The target is a bacterial SPOR domain-containing protein: MKKLIFALVLFSFSSLSHAYTYTCYRYASGHPTGTWISVKASSKSEAESKAYIRMKELGGRVDYAKCK

The starting antibody Fv, with heavy and light chains each numbered sequentially: VH: QVQLPESGPRLVKPSETLSLTCSVSGESVLSEGRGWTWIRQHPGKGLEWIGNIDRPGFTFYSPSLKTRLTISIDTSKNQFYLRLNSATAADTAVYYCARGTSSELFEGLKHYYMDVWGQGTTVTVSS VL: DIVMTQSPLSLPVTPGEPASISCRSSQSLLDSNGNNFLDWYLQKPGQSPQLLIYLASNRLSGVPDRFSGSGSGTYFTLKISRVEAEDVGVYYCMQTYLYPYTFGQGTKVEIK

Predicted complex (target, then binder):
């Protein structure tokens, strides 16, 4: 079920995307690390892309991000 | 004040499952910015990281133990667990649980450090 | 796995004097953000480990300021400016750069 971020005025089913907060871990040299970031996205795939980009912007070594 | 007492059987027979509980008191196991970790120390040896589980359900396991290892959380009991199948004498150790607390590295990027440890529980794997 | 090597393995000290422990990693613990993923622990006799220093140089709240950490990349140092009797025990470095996290062999500090 997707939800409005604003006050719950609408009851439409699945017609609005809802952003979720994902916890995303940095992976480097084929290994997971204990370094993570929270991102908001409407899907796991979008979250992983955003986390990767953000980690690169912060100057960190990152091969990819994995989110939940 | 957070405390992490470990509990479980002190003697485990070879080939059986080693099962330990870490009871979290003083805060919720679901508290923000936390990771929950198992570490062990073999007799007369140094420390070995076993694995951890965080609030969103990520689990990370030592590769040497991965095929036998499960770490889990029970939110209703405020506990997290270590299950190590097919125990051998090499699993004899003192087992510690520890709380990981996040620190900010830079602009939202975070990393855990283990700031609170349990008192440890000795497990012997022997016939 | 990243191998952590401590030196010395045994360090007899006189109270009031400084002490220094080194830790070397088999690969760099410095990320491109400038963070060094190295923590220091003390395990006092009969006790569980306690965190002293995280990310190479950050002292955990409540840890006396006589403890300091420094270093970067593959070489790190824990210093005790004036050793006290309560500082005896085994000191461990641990890398948190990549899983699996790995510890050094330990440095036993004892009063001579």
């Amino acid at each position: 079920m997707k939800k409005l971020i604003f006050a719950l005025v609408l009851f439409s089913f699945s017609s609005l995307s809802h952003a979720y907060t994902y916890t995303c871990y940095r992976y480097a040299s084929g290994h997971p690390t204990g370094t993570w970031i929270s991102v908001k996205a409407s899907s796991k795939s979008e979250a992983e892309s955003k986390a990767y980009i953000r980690m690169k912007e912060l100057g960190g070594r990152v091969d990819y991000a994995k989110c939940k | 004040q957070v405390q992490l007492p470990e509990s479980g059987p002190r003697l485990v027979k070879p080939s059986e499952t080693l099962s330990l509980t870490c009871s979290v008191s003083g805060e919720s196991v679901l508290s923000e910015g936390r990771g929950w970790t198992w570490i062990r120390q073999h007799p007369g040896k140094g420390l070995e990281w076993i694995g951890n589980i965080d609030r969103p359900g990520f689990t990370f396991y030592s590769p040497s133990l991965k095929t036998r290892l499960t770490i889990s959380i029970d939110t209703s009991k405020n506990q997290f667990y270590l299950r190590l199948n097919s125990a051998t004498a090499a699993d004899t150790a003192v087992y510690y649980c520890a709380r990981g607390t996040s620190s900010e590295l830079f602009e939202g990027l975070k990393h855990y450090y283990m700031d609170v440890w349990g008192q440890g529980t000795t497990v012997t794997v022997s016939s | 796995d990243i191998v952590m090597t401590q030196s010395p393995l045994s360090l007899p000290v006189t109270p009031g004097e400084p002490a220094s422990i080194s830790c070397r990693s088999s690969q760099s613990l410095l990320d491109s953000n400038g963070n060094n993923f190295l923590d220091w622990y003390l395990q006092k006799p009969g006790q569980s480990p306690q965190l002293l220093i995280y990310l190479a140089s950050n002292r955990l709240s409540g840890v006396p300021d006589r403890f300091s950490g420094s270093g970067s990349g593959t070489y790190f140092t824990l210093k005790i400016s004036r050793v006290e009797a309560e500082d005896v025990g085994v000191y461990y470095c641990m890398q948190t750069y990549l899983y699996p996290y790995t510890f050094g062999q330990g440095t036993k500090v004892e009063i001579k």

All structures and changes in binding described here are a computer model's predictions, not measurements.

The first step combines heavy p.Glu107Ile with light p.Ser32Gln and p.Tyr99Ile. Heavy Glu107 forms a salt bridge with target Arg54, light Ser32 hydrogen-bonds to the backbone of target Gly59 and Gly60, and light Tyr99 lies along the target's His31–Gly34 loop. If these go ahead, the parent is predicted to remain by far the better binder. No reliable pose emerges, perhaps because several anchors change at once.

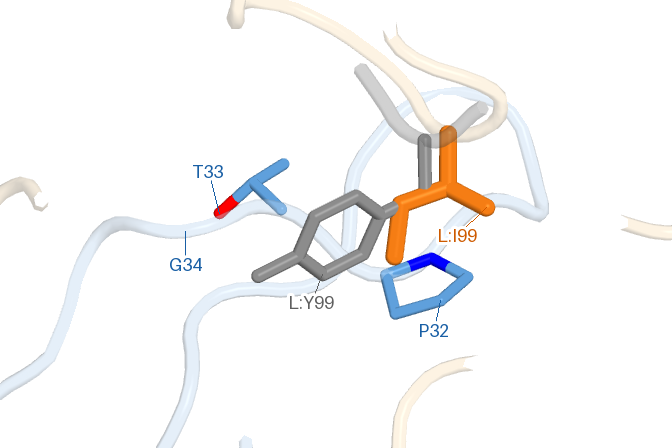
Light p.Tyr99Ile, laid onto the parent's pose by target Pro32, Thr33 and Gly34, with the old side chain gray, the new one orange and the target blue. Dashes in these pictures mark polar contacts in a single prediction; a bond that most other predictions lack is treated as absent in the text.

Next come heavy p.Glu107Gly and light p.Ser32Tyr, which alter the same Arg54 and Gly59–Gly60 contacts on the target, and light p.Phe37Tyr, where the ring grazes target Arg26 and Thr35. It would seem that these leave predicted affinity much higher, and the variant becomes the parent. Heavy Gly107 hydrogen-bonds to target Arg54 through its backbone. Light Tyr32 rests against target Arg26, Met55, Leu58 and Gly60 and hydrogen-bonds to the Met55 backbone, while light Asp31 gains a salt bridge to target Arg26. Covering that partly hydrophobic patch plausibly helps, though no substitution is tested alone.

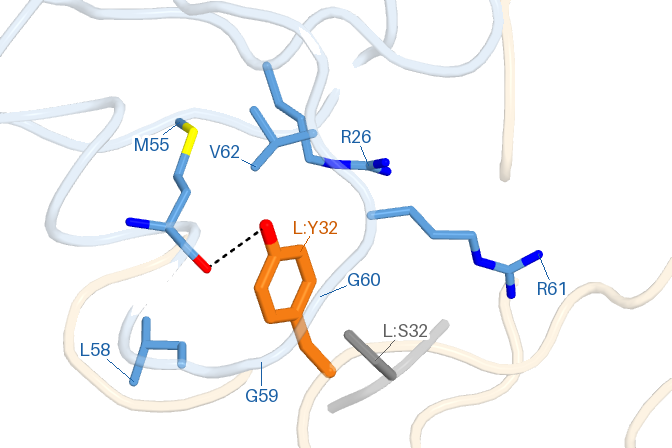
Light p.Ser32Tyr, with the old binder laid onto the new pose, by target Arg26, Met55 and Leu58–Val62.

Light p.Tyr32Lys and p.Tyr99Phe change the ring on target Met55 and Leu58 and the ring on the target's His31–Gly34 loop. The result is likely a poorer binder than the parent, by prediction. Light Lys32 reaches only target Gly59, and light Phe99 keeps its packing but loses a backbone hydrogen bond to target His31. Lysine is probably a poor cover for a hydrophobic patch flanked by arginines.

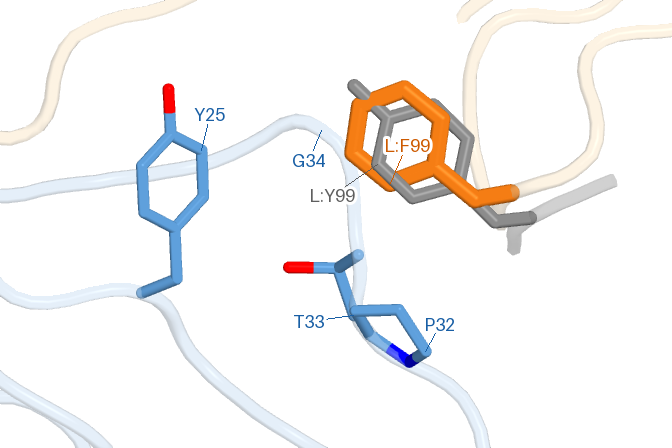
Light p.Tyr99Phe with target Tyr25, Pro32, Thr33 and Gly34.

Heavy p.Ser102Asp and p.Gly108Asn join light p.Tyr101Val. Heavy Ser102 leans on target Trp36, heavy Gly108 skims target Trp36 and Ile37, and light Tyr101 skims target Gly34. The modelled binding is far looser than the parent's. The new heavy residues keep similar contacts and light Val101 has no steady partner, but heavy Gly107 loses target Arg54 and heavy Leu109 loses target Met55. The CDR-H3 loop may have been unsettled.

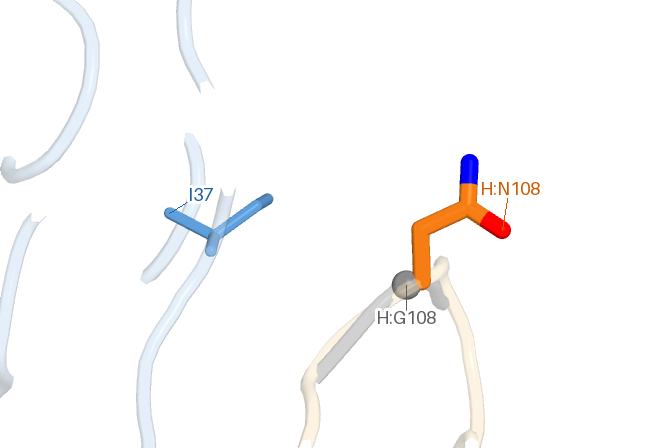
Heavy p.Gly108Asn beside target Ile37.

Heavy p.Gly108Arg alters the same glycine, and light p.Tyr97Arg replaces a ring that packs against and hydrogen-bonds to target Arg61. When both are applied, contact with the target is expected to weaken sharply. The model finds no convincing pose. An arginine facing target Arg61 invites repulsion, and heavy position 108 may have little room.

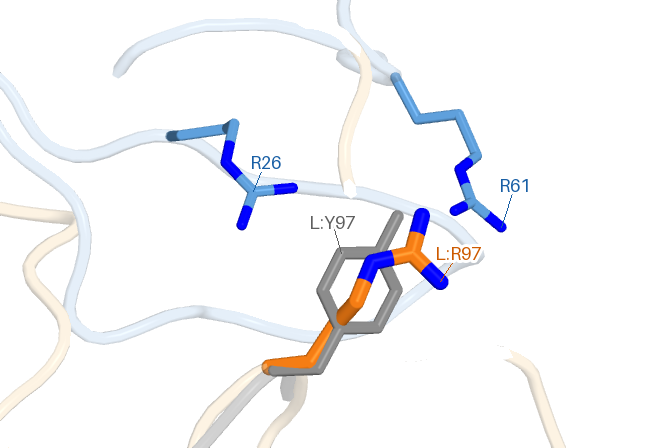
Light p.Tyr97Arg, laid onto the parent's pose, by target Arg26 and Arg61.

Heavy p.Gly57Ser changes a residue whose backbone hydrogen-bonds to target Lys68, and light p.Tyr37Trp enlarges a ring at the edge of target Arg26 and Thr35. In silico, affinity declines steeply relative to the parent. With no dependable pose, the cause is uncertain, although glycine permits backbone angles that serine resists.

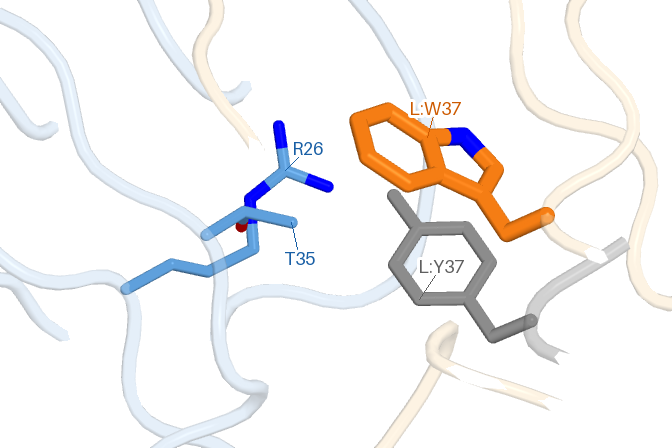
Light p.Tyr37Trp with target Arg26 and Thr35.

The following step makes heavy p.Leu105Asn, p.Gly107Phe and p.Tyr112His. Heavy Leu105 brushes target Thr35, heavy Gly107 bonds to target Arg54, and heavy Tyr112 sits against target Tyr25, Gly34 and Trp36, hydrogen-bonding to Tyr25. With these in place, the parent is predicted to be much the stronger binder. The variant cannot be placed confidently. Bulk at heavy 107 and a smaller, more polar ring at heavy 112 are both suspects.

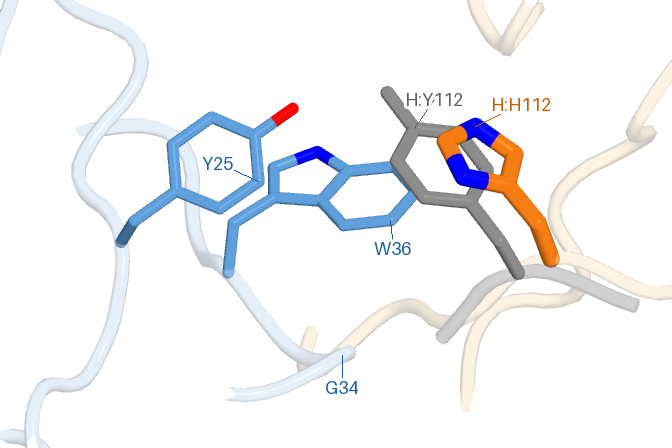
Heavy p.Tyr112His with target Tyr25, Gly34 and Trp36.

Heavy p.Phe106Trp and light p.Tyr99Trp enlarge the rings on target Leu58 and the target's His31–Gly34 loop, respectively. They appear to leave predicted affinity lower. Both tryptophans keep the old contacts, and light Trp99 also reaches target Tyr25, so the contacts do not explain the decline.

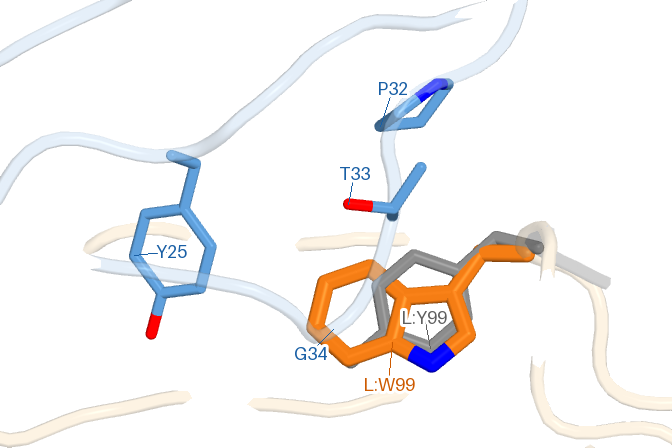
Light p.Tyr99Trp with target Tyr25, Pro32, Thr33 and Gly34.

Light p.Asp31Asn, p.Tyr32Pro and p.Tyr99Met alter, in turn, the salt bridge to target Arg26, the packing on target Met55 and Leu58, and the contact with the target's His31–Gly34 loop. The model makes this a far poorer binder than the parent and offers no trustworthy pose. Losing a charge and two rings while constraining CDR-L1 with proline is probably too much.

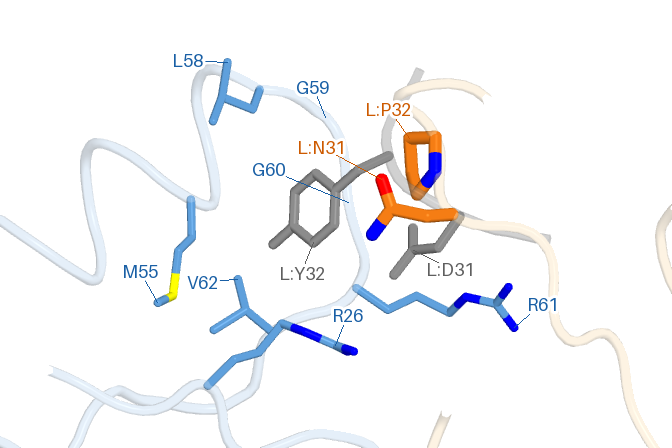
Light p.Tyr32Pro and p.Asp31Asn, laid onto the parent's pose, by target Arg26, Met55 and Leu58–Val62.

Heavy p.Lys110Tyr and p.Tyr112Phe accompany light p.Tyr97Asp. Heavy Lys110 packs against target Trp36 and pairs with its backbone, heavy Tyr112 hydrogen-bonds to target Tyr25, and light Tyr97 engages target Arg61. Computed binding is tighter, and this variant becomes the parent. Heavy Tyr110 keeps the backbone pairing, and heavy Phe112 keeps its packing without the hydrogen bond. Light Asp97 and Asp31 both now form salt bridges with target Arg61. Better charge matching is a likely contributor, as is a ring against target Trp36.

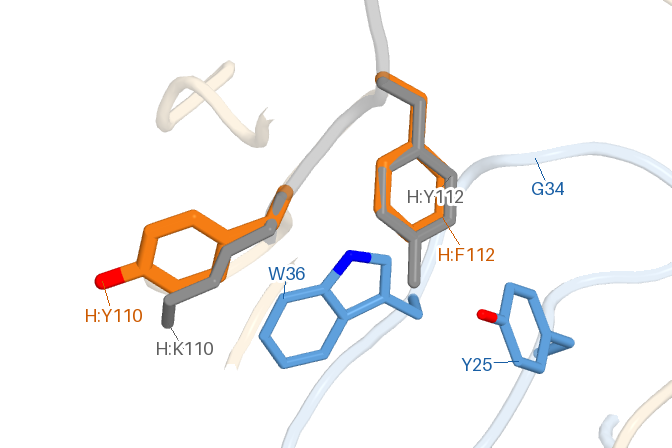
Heavy p.Tyr112Phe and p.Lys110Tyr with target Tyr25, Gly34 and Trp36.

Heavy p.Gly107Tyr changes the glycine bonded to target Arg54, and light p.Tyr37Asn removes a ring bordering target Arg26, Thr35 and Arg61. Once they are applied, the modelled interaction should weaken greatly. No credible pose is found. This echoes the earlier phenylalanine at heavy 107 and suggests that a ring fits poorly there, though neither is tested alone.

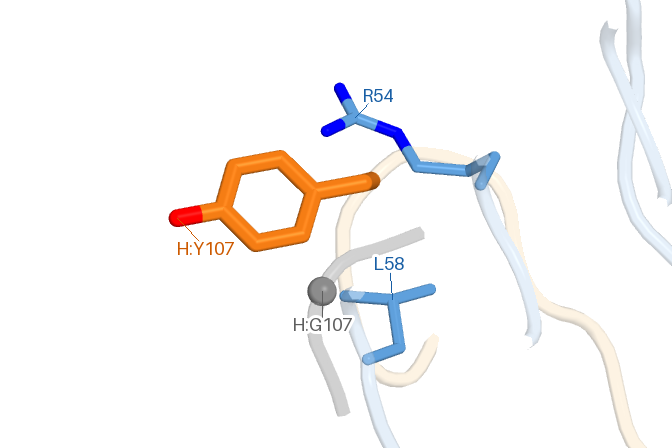
Heavy p.Gly107Tyr with target Arg54 and Leu58.

Heavy p.Gly35Ile adds a side chain where there is no steady contact, and heavy p.Phe112Tyr returns the hydroxyl to the ring on target Tyr25, Gly34 and Trp36. In silico, affinity improves over the parent, and both substitutions are carried forward. Heavy Tyr112 now hydrogen-bonds to target Tyr25 and Trp36, while heavy Ile35 just reaches target Tyr25. The isoleucine may support the tyrosine in a position where its hydroxyl finds these partners.

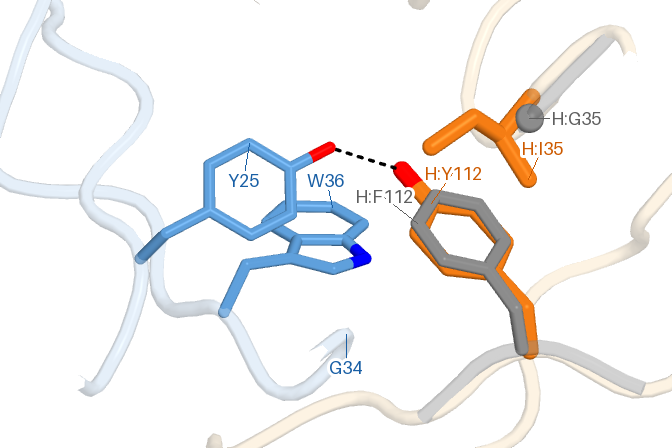
Heavy p.Phe112Tyr and p.Gly35Ile with target Tyr25, Gly34 and Trp36.

Light p.Leu30Gln and p.Asp97Ser both concern target Arg61, which light Leu30 holds through its backbone and light Asp97 through a salt bridge. If they go ahead, the parent is expected to stay the better binder. Both interactions vanish, as does a hydrogen bond from light Tyr37 to target Arg26. This supports the value of an acid near the target's arginines.

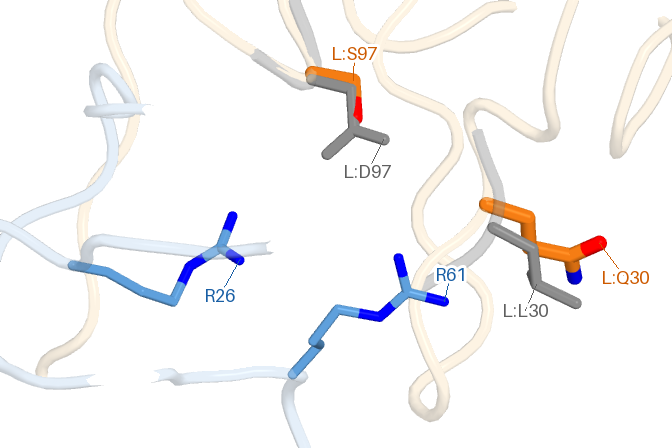
Light p.Asp97Ser and p.Leu30Gln with target Arg26 and Arg61.

Light p.Asp31Glu lengthens the acid bridging target Arg26 and Arg61, and light p.Leu98Tyr replaces a side chain resting on target Ala28 and His31. It would seem that the pair leaves computed affinity lower. Light Tyr98 adds contacts with target Ser29 and Thr33. Light Glu31 keeps the salt bridges but loses its packing and its bond to the target Arg61 backbone, and light Tyr32 stops packing against target Met55. The longer acid may displace CDR-L1.

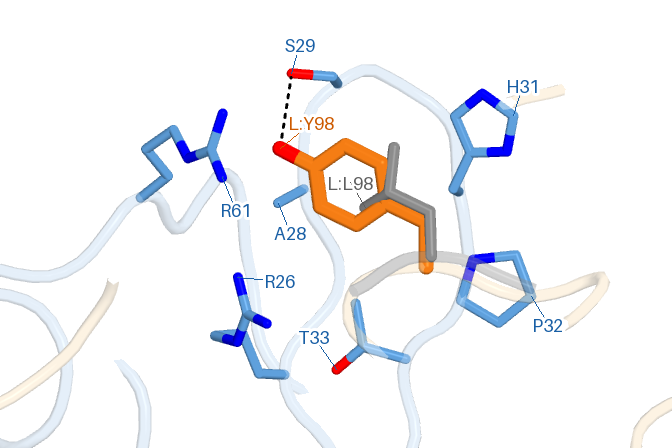
Light p.Leu98Tyr with target Arg26, Ala28, Ser29, His31–Thr33 and Arg61.

Heavy p.Phe60Ile and p.Tyr110Leu, with light p.Tyr32Arg, replace the rings on target Tyr25 and Pro32, on target Trp36, and on target Met55 and Leu58, respectively. The prediction is a much poorer binder than the parent. The pose shifts: heavy Ile60 loses target Tyr25, heavy Leu110 leaves target Trp36 for Arg26, Met55 and Leu58, and light Arg32 touches only target Gly59. The rings probably help hold the binder in register.

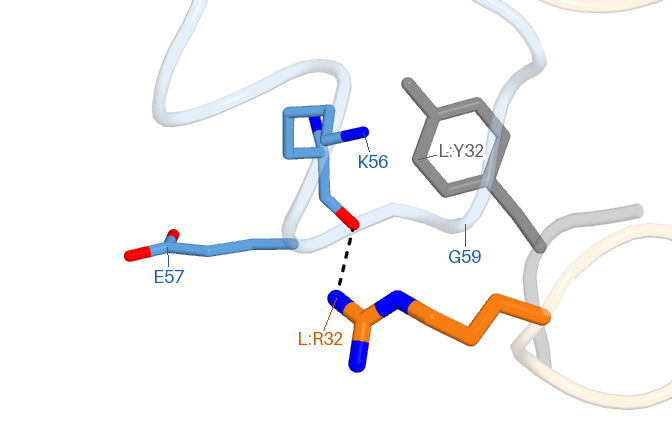
Light p.Tyr32Arg, with the old binder laid onto the new pose, by target Lys56, Glu57 and Gly59.

Heavy p.Ile35Phe enlarges the residue grazing target Tyr25, and heavy p.Tyr110Asn replaces the ring on target Trp36. Modelled binding is looser than the parent's. Heavy Asn110 preserves the backbone pairing, and heavy Phe35 packs against target Tyr25 and Trp36, but heavy Tyr112 loses its hydrogen bonds to both. The phenylalanine may be crowding out a more useful neighbor.

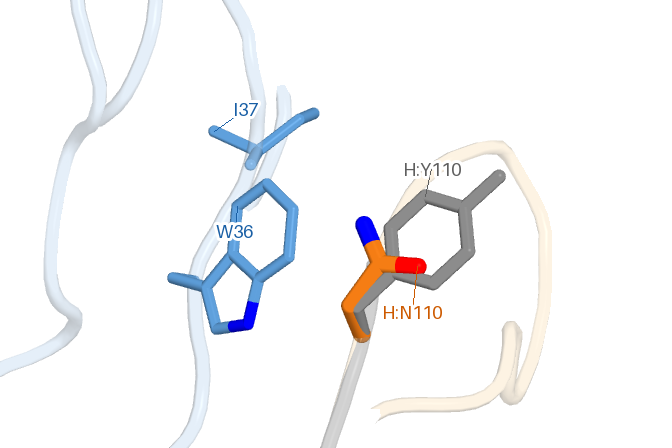
Heavy p.Tyr110Asn with target Trp36 and Ile37.

Heavy p.Gly57Ala, at the backbone bond to target Lys68, is paired with light p.Asp31Glu, at the bridges to target Arg26 and Arg61. When these are applied, predicted contact with the target weakens markedly. Light Glu31 keeps its salt bridges, but heavy Ala57 loses the bond to target Lys68. Together with the earlier serine, this suggests that the CDR-H2 turn needs glycine.

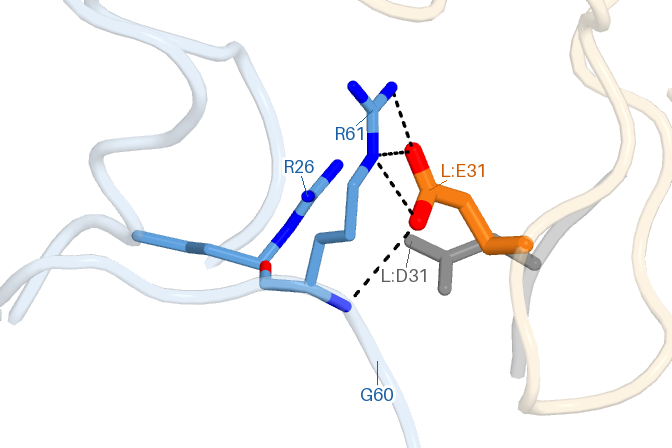
Light p.Asp31Glu with target Arg26, Gly60 and Arg61.

Heavy p.Phe58Tyr adds a hydroxyl to the ring on target Tyr25 and Lys66–Lys68, and light p.Leu29Phe enlarges a residue that only brushes target Arg61. In silico, affinity is on par with the parent, which is retained. Heavy Tyr58 hydrogen-bonds to the target's Lys66–Lys68 backbone, and light Phe29 remains marginal. Losses elsewhere, including heavy Pro56 on target Thr23 and the bond from heavy Ser102 to target Trp36, may cancel the gain.

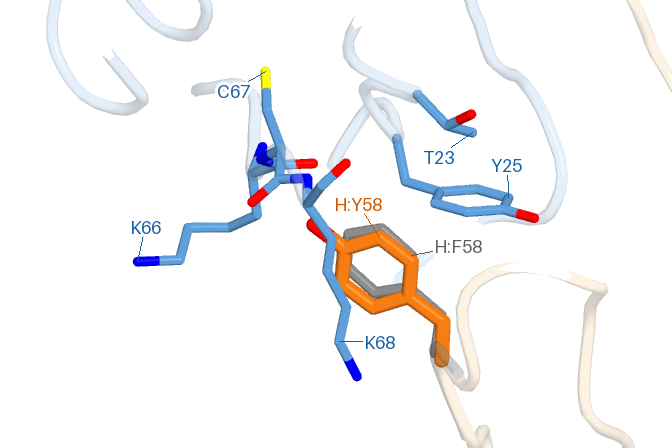
Heavy p.Phe58Tyr with target Thr23, Tyr25 and Lys66–Lys68.

The best design overall carries heavy p.Gly35Ile, p.Glu107Gly and p.Lys110Tyr and light p.Ser32Tyr, p.Phe37Tyr and p.Tyr97Asp. It has a confidently modelled interface and is predicted to bind far better than the starting antibody.

Its sequence is: VH: QVQLPESGPRLVKPSETLSLTCSVSGESVLSEGRIWTWIRQHPGKGLEWIGNIDRPGFTFYSPSLKTRLTISIDTSKNQFYLRLNSATAADTAVYYCARGTSSELFGGLYHYYMDVWGQGTTVTVSS VL: DIVMTQSPLSLPVTPGEPASISCRSSQSLLDYNGNNYLDWYLQKPGQSPQLLIYLASNRLSGVPDRFSGSGSGTYFTLKISRVEAEDVGVYYCMQTDLYPYTFGQGTKVEIK

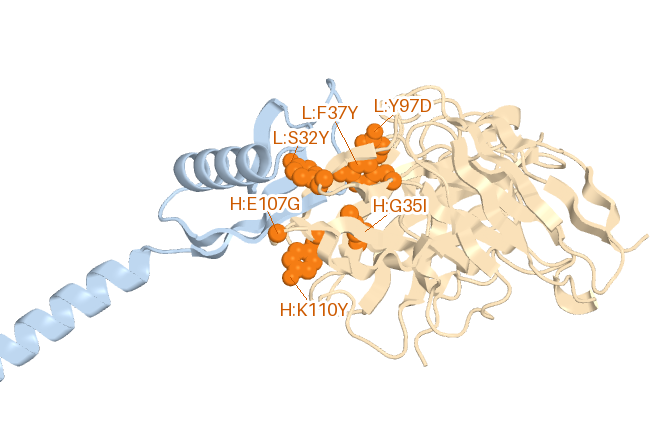
The whole final complex, with the target pale blue, the binder pale orange and side chains that differ from the start as orange spheres.

The predictions favor a binder that meets this target's hydrophobic surfaces with rings and its arginines with acids, although every position is judged in combination with others. Around target Tyr25 and Trp36, they favor tyrosines at heavy 110 and 112, aromatic residues at heavy 58 and 60, and a moderately sized isoleucine at heavy 35. Target Met55 and Leu58 suit light Tyr32 alongside heavy Phe106 and Leu109, and the target's His31–Gly34 loop suits light Tyr99. Target Arg26 and Arg61 are best matched by aspartates at light 31 and 97, with light Tyr37 adding a hydrogen bond to the former.

The predictions also favor glycine at heavy 57, 107 and 108. They weigh against positive charge at light 32 or 97, a longer acid at light 31, and larger rings at heavy 35 or 106 or light 37 or 99. An added contact seems to pay only when the neighboring ones survive.